Variants of a nanobody against a bacterial ABM domain-containing protein

Target, the ABM domain-containing protein: MNTQPIHVFAKWQVKPAHLETVLGLLPEVVHQSTSEKGNLFYQIHQDNADPNVLILFEGYTDETALQDHRDSHYFQNIVIAQIVPLLEKRELNLTTPMSL

Starting nanobody, numbered sequentially along the chain: QVQLQESGGGLVQAGGSLRLSCAASERISSSGWMGWYRQAPGKEREFVATIWGRDGTVYADSVKGRFTISRDNAKNTVYLQMNSLKPEDTAVYYCAADFQEGNRPGIYWGQGTQVTVSS

This is the structural model for those sequences.
């Protein structure tokens, strides 16, 4: 059975005036995510044209690793409880890296 | 296509109780989490409670001790029991969930149910 890494691209449109609050919460999210056994990377980028847009690029060894991330206490307490209410919208693409 | 339908809202006197329900079109046991948010007129949407994993729960400080989130997998429903209601609990309450199987990943929202607490 072959396991495939899962790469996640997330786009967060942060509500105006809440950018600093969201940015203040992110260091703990990055630290906790990158401490998970199945995490490959967790990178956050700010859009050059709109500073309220954040692009997240995350890697997980497999679907189980991604589910462990979503089931974590820090994800629920920080991302779901505190960040989500401060977003205009959140988009998510689950992808498999291609060998080209 | 995941659909979430809230029910159980209404008008209640301060100190009273209400139980909100959120019925999901897909098995909630296969989801990462389900929860409740609320939005009062002129205010930002705020977190109320989530339930995830085997029975992990998180509550906003403003409702802790008064509200209880629970789920019934057989009925594919998540509940919010709201006790000792206060006028500041007045809001539209939205069910939310993160579903993966059979649908695009992401957060799904219900249409909302109005809760009004009279003083």
């Amino acid at each position: 059975m072959n396991t495939q890494p899962i790469h996640v691209f997330a786009k967060w449109q942060v509500k105006p005036a809440h950018l600093e609050t969201v940015l203040g919460l992110l260091p703990e999210v990055v630290h906790q995510s990158t401490s998970e056994k199945g995490n490959l990377f967790y990178q956050i980028h700010q859009d050059n044209a709109d500073p309220n847009v954040l692009i997240l690029f995350e890697g997980y060894t497999d679907e189980t690793a991604l589910q462990d991330h979503r089931d974590s206490h820090y994800f629920q307490n920080i991302v779901i409880a505190q960040i989500v209410p401060l977003l205009e919208k959140r988009e998510l693409n689950l992808t498999t890296p291609m060998s080209l | 296509q995941v659909q979430l339908q809230e029910s159980g809202g209404g008008l209640v006197q301060a100190g009273g109780s209400l139980r909100l329900s959120c019925a999901a079109s897909e098995r909630i046991s296969s989801s990462g989490w389900m929860g409740w948010y609320r939005q009062a007129p002129g205010k930002e949407r705020e977190f109320v409670a989530t339930i995830w994993g085997r029975d992990g729960t998180v509550y906003a400080d403003s409702v802790k001790g008064r509200f209880t989130i629970s789920r019934d997998n057989a009925k594919n429903t998540v509940y919010l029991q709201m006790n000792s209601l206060k006028p500041e609990d007045t809001a539209v309450y939205y069910c939310a969930a993160d579903f993966q199987e059979g649908n695009r990943p992401g957060i799904y929202w219900g249409q909302g149910t109005q809760v009004t607490v009279s003083s």

All structures and effects on binding were computed rather than measured, and may be mistaken.

(1) W33→I was predicted to bind more weakly than the starting design. In CDR1, W33 had rested against I80 on a target helix, and the mutant could not be placed reliably on the target. The smaller side chain may have covered this hydrophobic spot less well in the starting background.

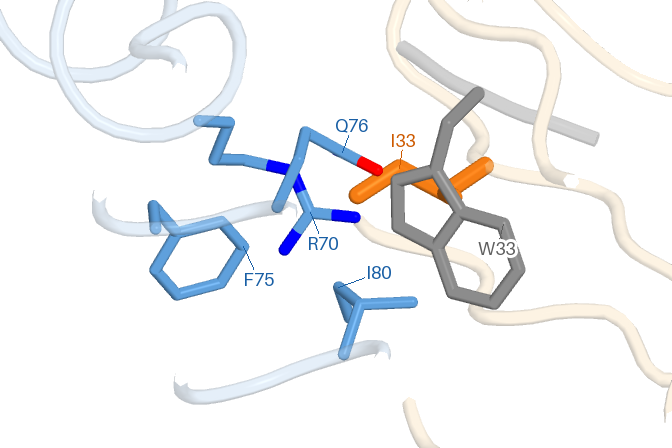
W33→I, with the old side chain in gray, the new one in orange and target residues R70, F75, Q76 and I80 in blue. In every panel, a dashed line is a polar contact in that particular model; the discussion ignores those that don't recur across predictions.

(2) D98→L + G106→L, both in CDR3, was strongly disfavored by the calculation. D98 had formed a salt bridge with target R70, whereas G106 had no persistent contact. No dependable binding mode emerged. Leucine cannot pair with the arginine's charge, but replacing a flexible glycine could also have disturbed the loop.

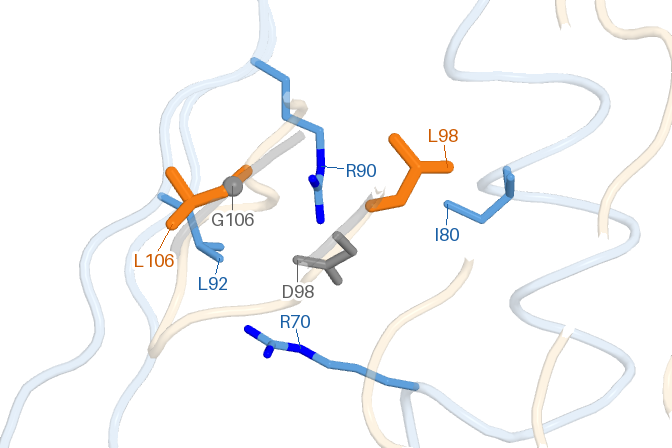
D98→L + G106→L, overlaid on the earlier design's pose, with target R70, I80, R90 and L92.

(3) With W52→Y + D98→Y, predicted affinity decreased. W52 in CDR2 had lain against target D71, H73 and Q76 and hydrogen-bonded to the D71 backbone. The mutant's placement was uncertain, and the loss of that indole, of the D98 charge facing target R70, or of both could have been responsible.

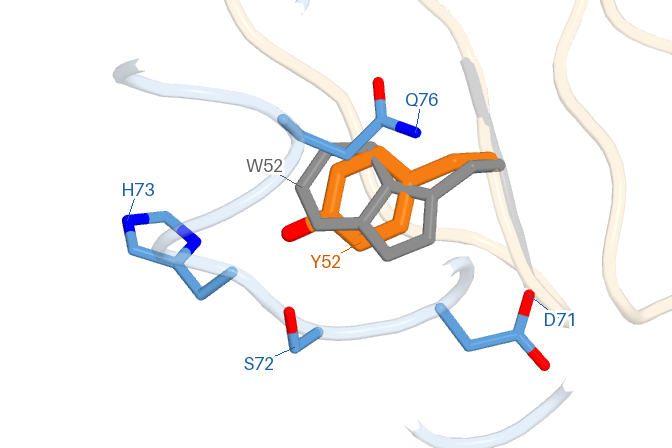
W52→Y, overlaid on the earlier design's pose, with target D71, S72, H73 and Q76.

(4) V58→L was predicted to bind much more tightly. This CDR2 position touched N77 on a target helix both before and after the mutation. With no new partner to explain the gain, one possibility is that the longer leucine fitted the same surface more closely. The mutant became the best design so far.

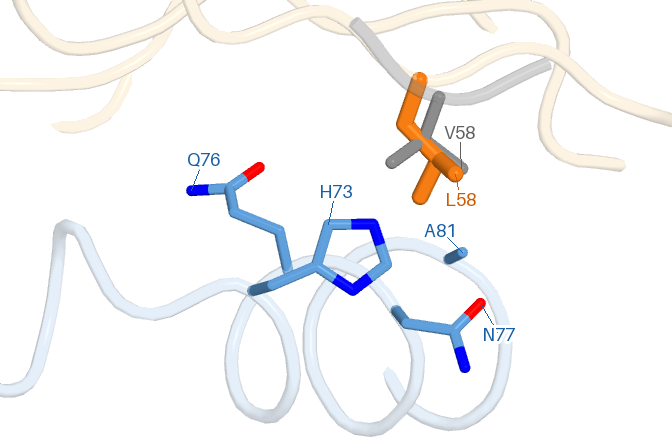
V58→L with target H73, Q76, N77 and A81.

(5) S31→Q + W33→I left predicted affinity about the same, and was not kept. In CDR1, S31 had only grazed target Q67, whereas Q31 lay against it and made a hydrogen bond involving the backbone. I33 retained the tryptophan's contacts with target Q76 and I80 and added R70. Elsewhere, binder E44 gained a hydrogen bond to target H18. Either Q31 or the L58 background may have offset the earlier cost of I33.

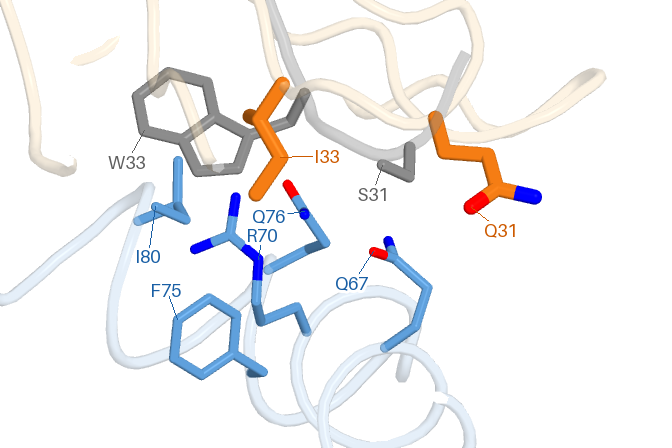
S31→Q + W33→I with target Q67, R70, Q76 and I80.

(6) For S31→R + D98→L, predicted affinity decreased sharply. In the best design so far, S31 only brushed target Q67, and D98 only brushed target R70 and R90. These marginal contacts did not explain the loss, and the mutant gave no reliable complex. Removing an acid and adding a base may have been unfavorable near the target's arginines.

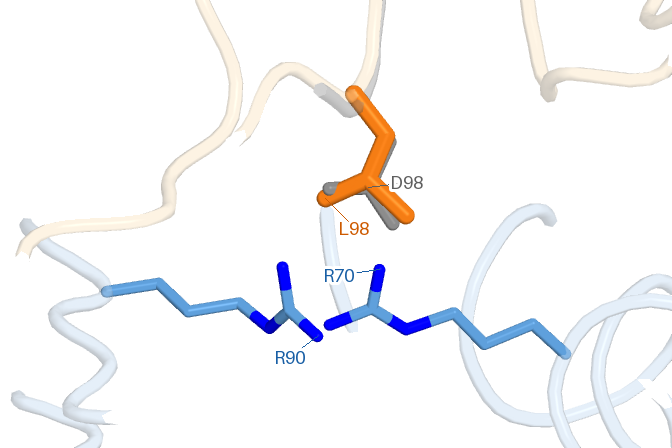
D98→L, overlaid on the earlier design's pose, with target R70 and R90.

(7) L58→Q was predicted to bind much more weakly. Glutamine still touched target N77, but the hydrogen bond from binder T50 to target Q76 disappeared. Since glutamine is close to leucine in size, the result suggested that nonpolar character mattered here, even opposite a polar residue.

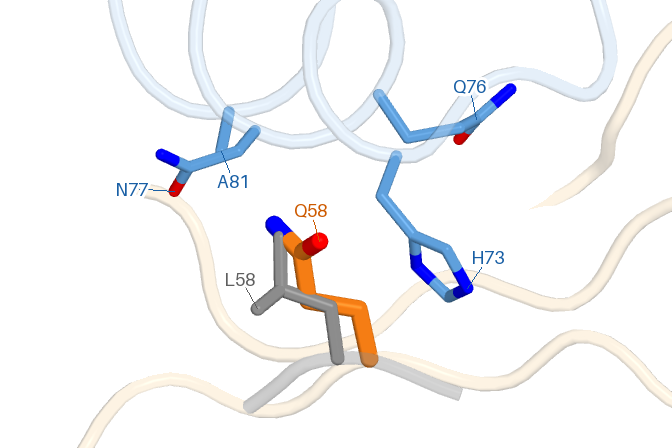
L58→Q with target H73, Q76, N77 and A81.

(8) Q100→D + P105→Y was neither favored nor disfavored by the calculation. In CDR3, P105 had touched target L94. Y105 lay against target R70, L92 and L94, hydrogen-bonded to R70 and paired its backbone with that of L92. D100 lost the glutamine's glancing contacts with target R70 and L94. The richer contacts brought no net gain, possibly because the mutations offset each other, and neither was retained.

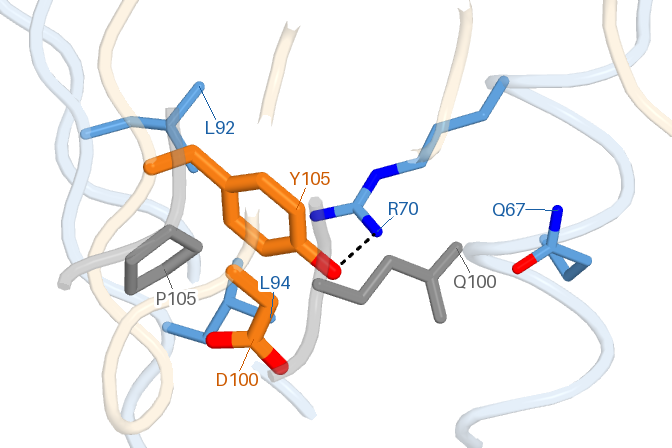
Q100→D + P105→Y with target Q67, R70, L92 and L94.

(9) T50→K + P105→F caused a large decrease in predicted affinity. Framework residue T50 had hydrogen-bonded to target Q76, and P105 had rested on target L94. The mutant had no well-defined position on the target. A long, charged lysine may have fitted poorly against the helix, although the phenylalanine could also have contributed.

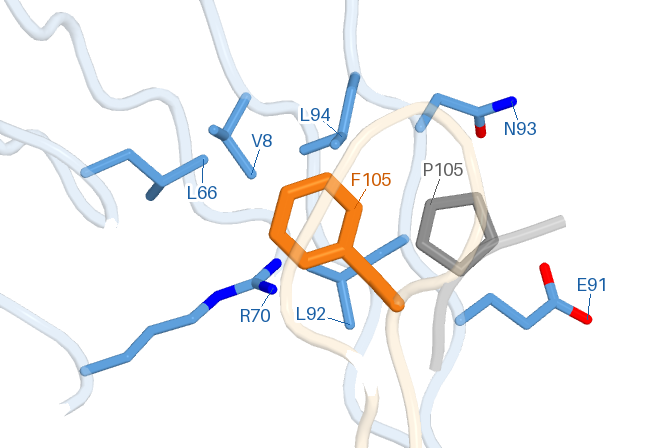
P105→F, overlaid on the earlier design's pose, with target residues including R70, L92 and L94.

(10) T50→I was disfavored by the calculation. Isoleucine made contact with target Q76 and I80 but lacked the hydroxyl for the hydrogen bond to Q76, and binder Y37 lost contact with target V84. A small polar side chain seemed to suit this position better than a bulkier hydrophobic one.

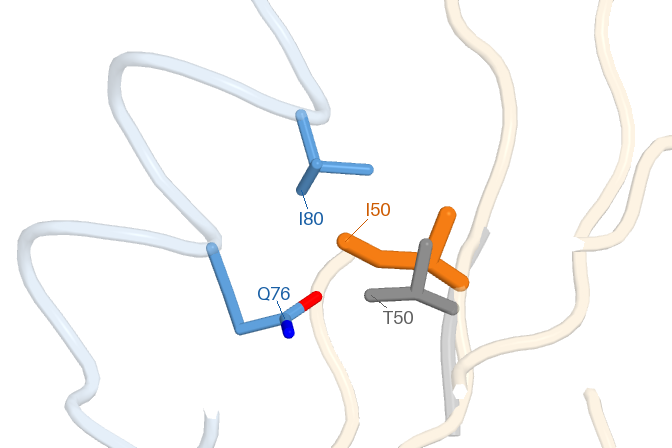
T50→I with target Q76 and I80.

(11) The W52→P + F99→G mutant was predicted to bind more weakly. P52 touched only target Q76, giving up the tryptophan's contacts with D71 and H73 and its hydrogen bond. New salt bridges from binder R54 to target D68 and D71 did not make up the difference. Position 99 in CDR3 had no lasting contact in either form, though glycine may have loosened the loop.

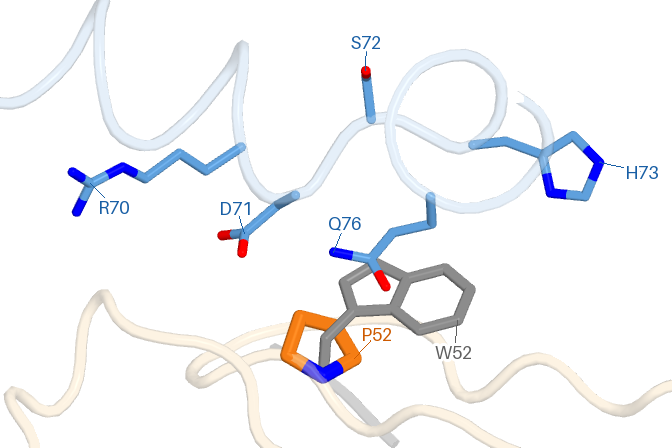
W52→P with target R70, D71, S72, H73 and Q76.

(12) With P105→I + I107→D, predicted affinity increased greatly. I105 kept the contact with target L94 and formed a backbone-to-backbone hydrogen bond with L92. I107 had lain against target V84 and R90; D107 gave up V84 but engaged R90 through a salt bridge and backbone pairing. Binder D98 also formed salt bridges with target R70 and R90, while binder E44 and T50 lost their bonds to target K15 and Q76, respectively. CDR3 appeared to pair along the target strand, plausibly helped by a complementary charge and by the backbone NH that proline lacks. The two effects were not separated, and both mutations were carried forward.

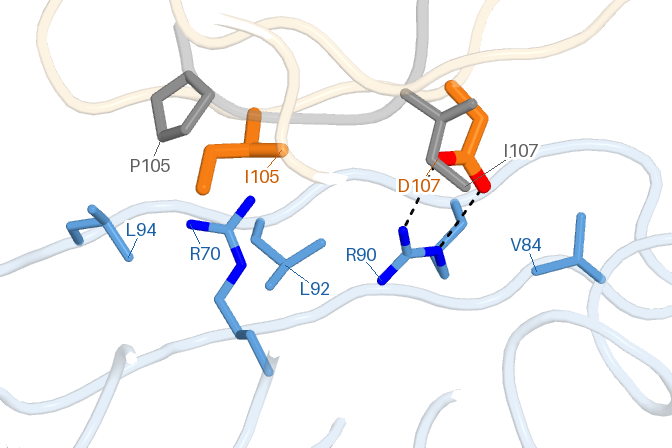
P105→I + I107→D with target R70, V84, R90, L92 and L94.

(13) T50→R + Q100→V was heavily disfavored by the calculation. T50 had been in only slight contact with target Q76 and I80, as had Q100 with target R70 and L94. No trustworthy complex was obtained. As with lysine, a long cation at position 50 may have crowded the helix, but neither was tested alone.

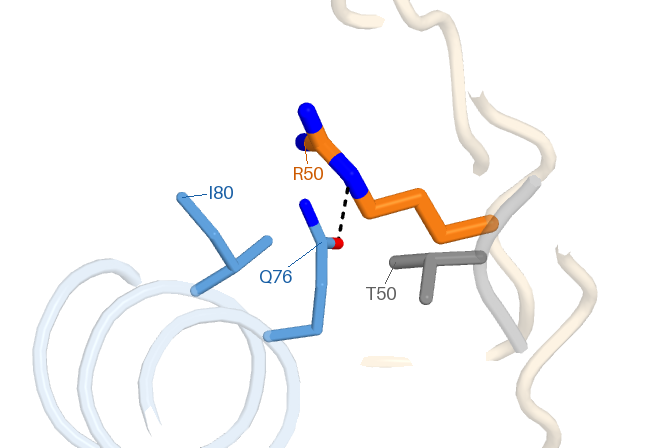
T50→R with target Q76 and I80.

(14) L58→Y + D98→E decreased predicted affinity. Y58 kept the contact with target N77, added a hydrogen bond to it and reached A81, while E98 preserved the salt bridges to target R70 and R90. The contacts did not account for the decrease; either larger side chain may have introduced strain.

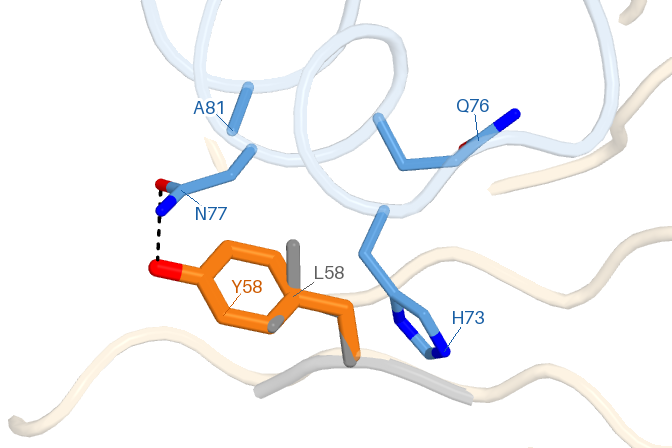
L58→Y with target H73, Q76, N77 and A81.

(15) R104→K + G106→R was favored by the calculation. In CDR3, R104 had formed a salt bridge with target E91 and a hydrogen bond with N93. K104 kept the hydrogen bond, and R106, replacing a glycine that only skimmed target R90, lay against E91 and took over the salt bridge. Binder I105 also gained contact with target L92. Position 106 may have presented the charge better, although the mutations were only tested together. Both joined the best design so far.

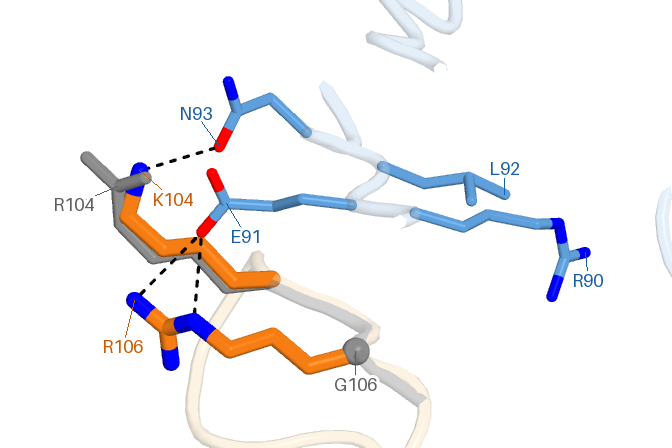
R104→K + G106→R with target R90, E91, L92 and N93.

(16) K104→V was predicted to bind about as tightly as the best design so far. Valine traded the hydrogen bond to target N93 for contact with E91, and binder W52 lost contact with target H73. A positive charge at 104 thus seemed dispensable with R106 present. The mutation was not adopted.

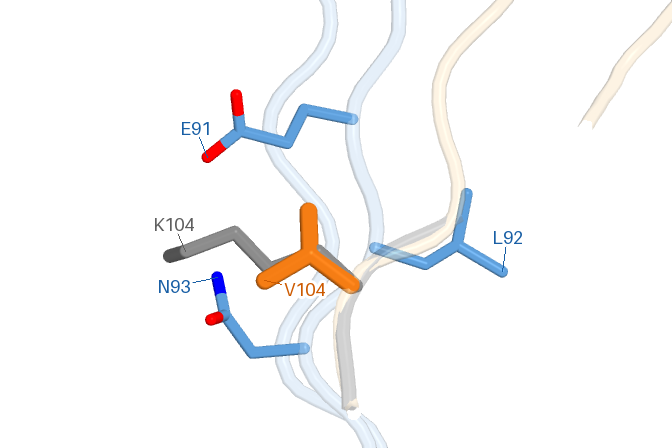
K104→V with target E91, L92 and N93.

The best design overall was mutant 15, which carried V58→L + R104→K + P105→I + G106→R + I107→D. Its interface was modelled with confidence, and it was predicted to bind much more tightly than the start.

Final sequence: QVQLQESGGGLVQAGGSLRLSCAASERISSSGWMGWYRQAPGKEREFVATIWGRDGTLYADSVKGRFTISRDNAKNTVYLQMNSLKPEDTAVYYCAADFQEGNKIRDYWGQGTQVTVSS

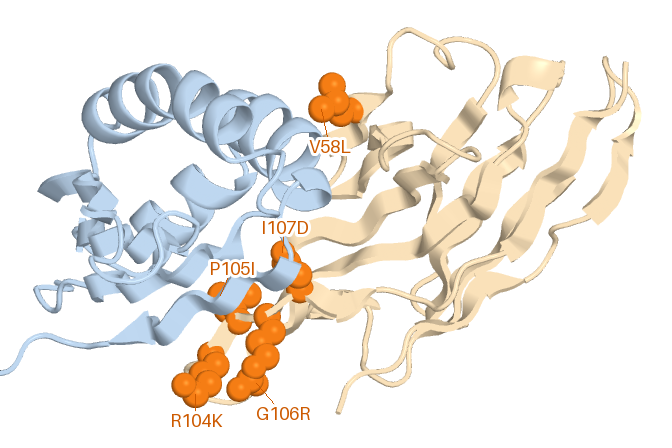
The whole final complex, with the target in pale blue, the binder in pale orange and side chains that differ from the start as orange spheres.

Along the target strand from R90 to L94, the predictions favored a CDR3 that paired its backbone through binder N103, I105 and D107. The preferred side chains matched the surface opposite them: acids at 98 and 107 for target R70 and R90, arginine at 106 for target E91, and a hydrophobic residue with a free backbone NH at 105 for target L92 and L94. Position 104 accepted lysine or valine.

On the target's helical surface, the predictions favored tryptophan at binder position 52 against D71, H73 and Q76, leucine at 58 against N77, and the small threonine at 50. Binder aromatics W33, Y37, F47 and W109 covered the hydrophobic patch of target I80, A81, V84 and P85, though only W33 was varied. The calculations argued against valine or glutamine at 58 and isoleucine at 50 and, from paired mutations only, against long cations at 50, replacing W52 or removing the acid at 98. Added contacts alone did not reliably increase predicted affinity.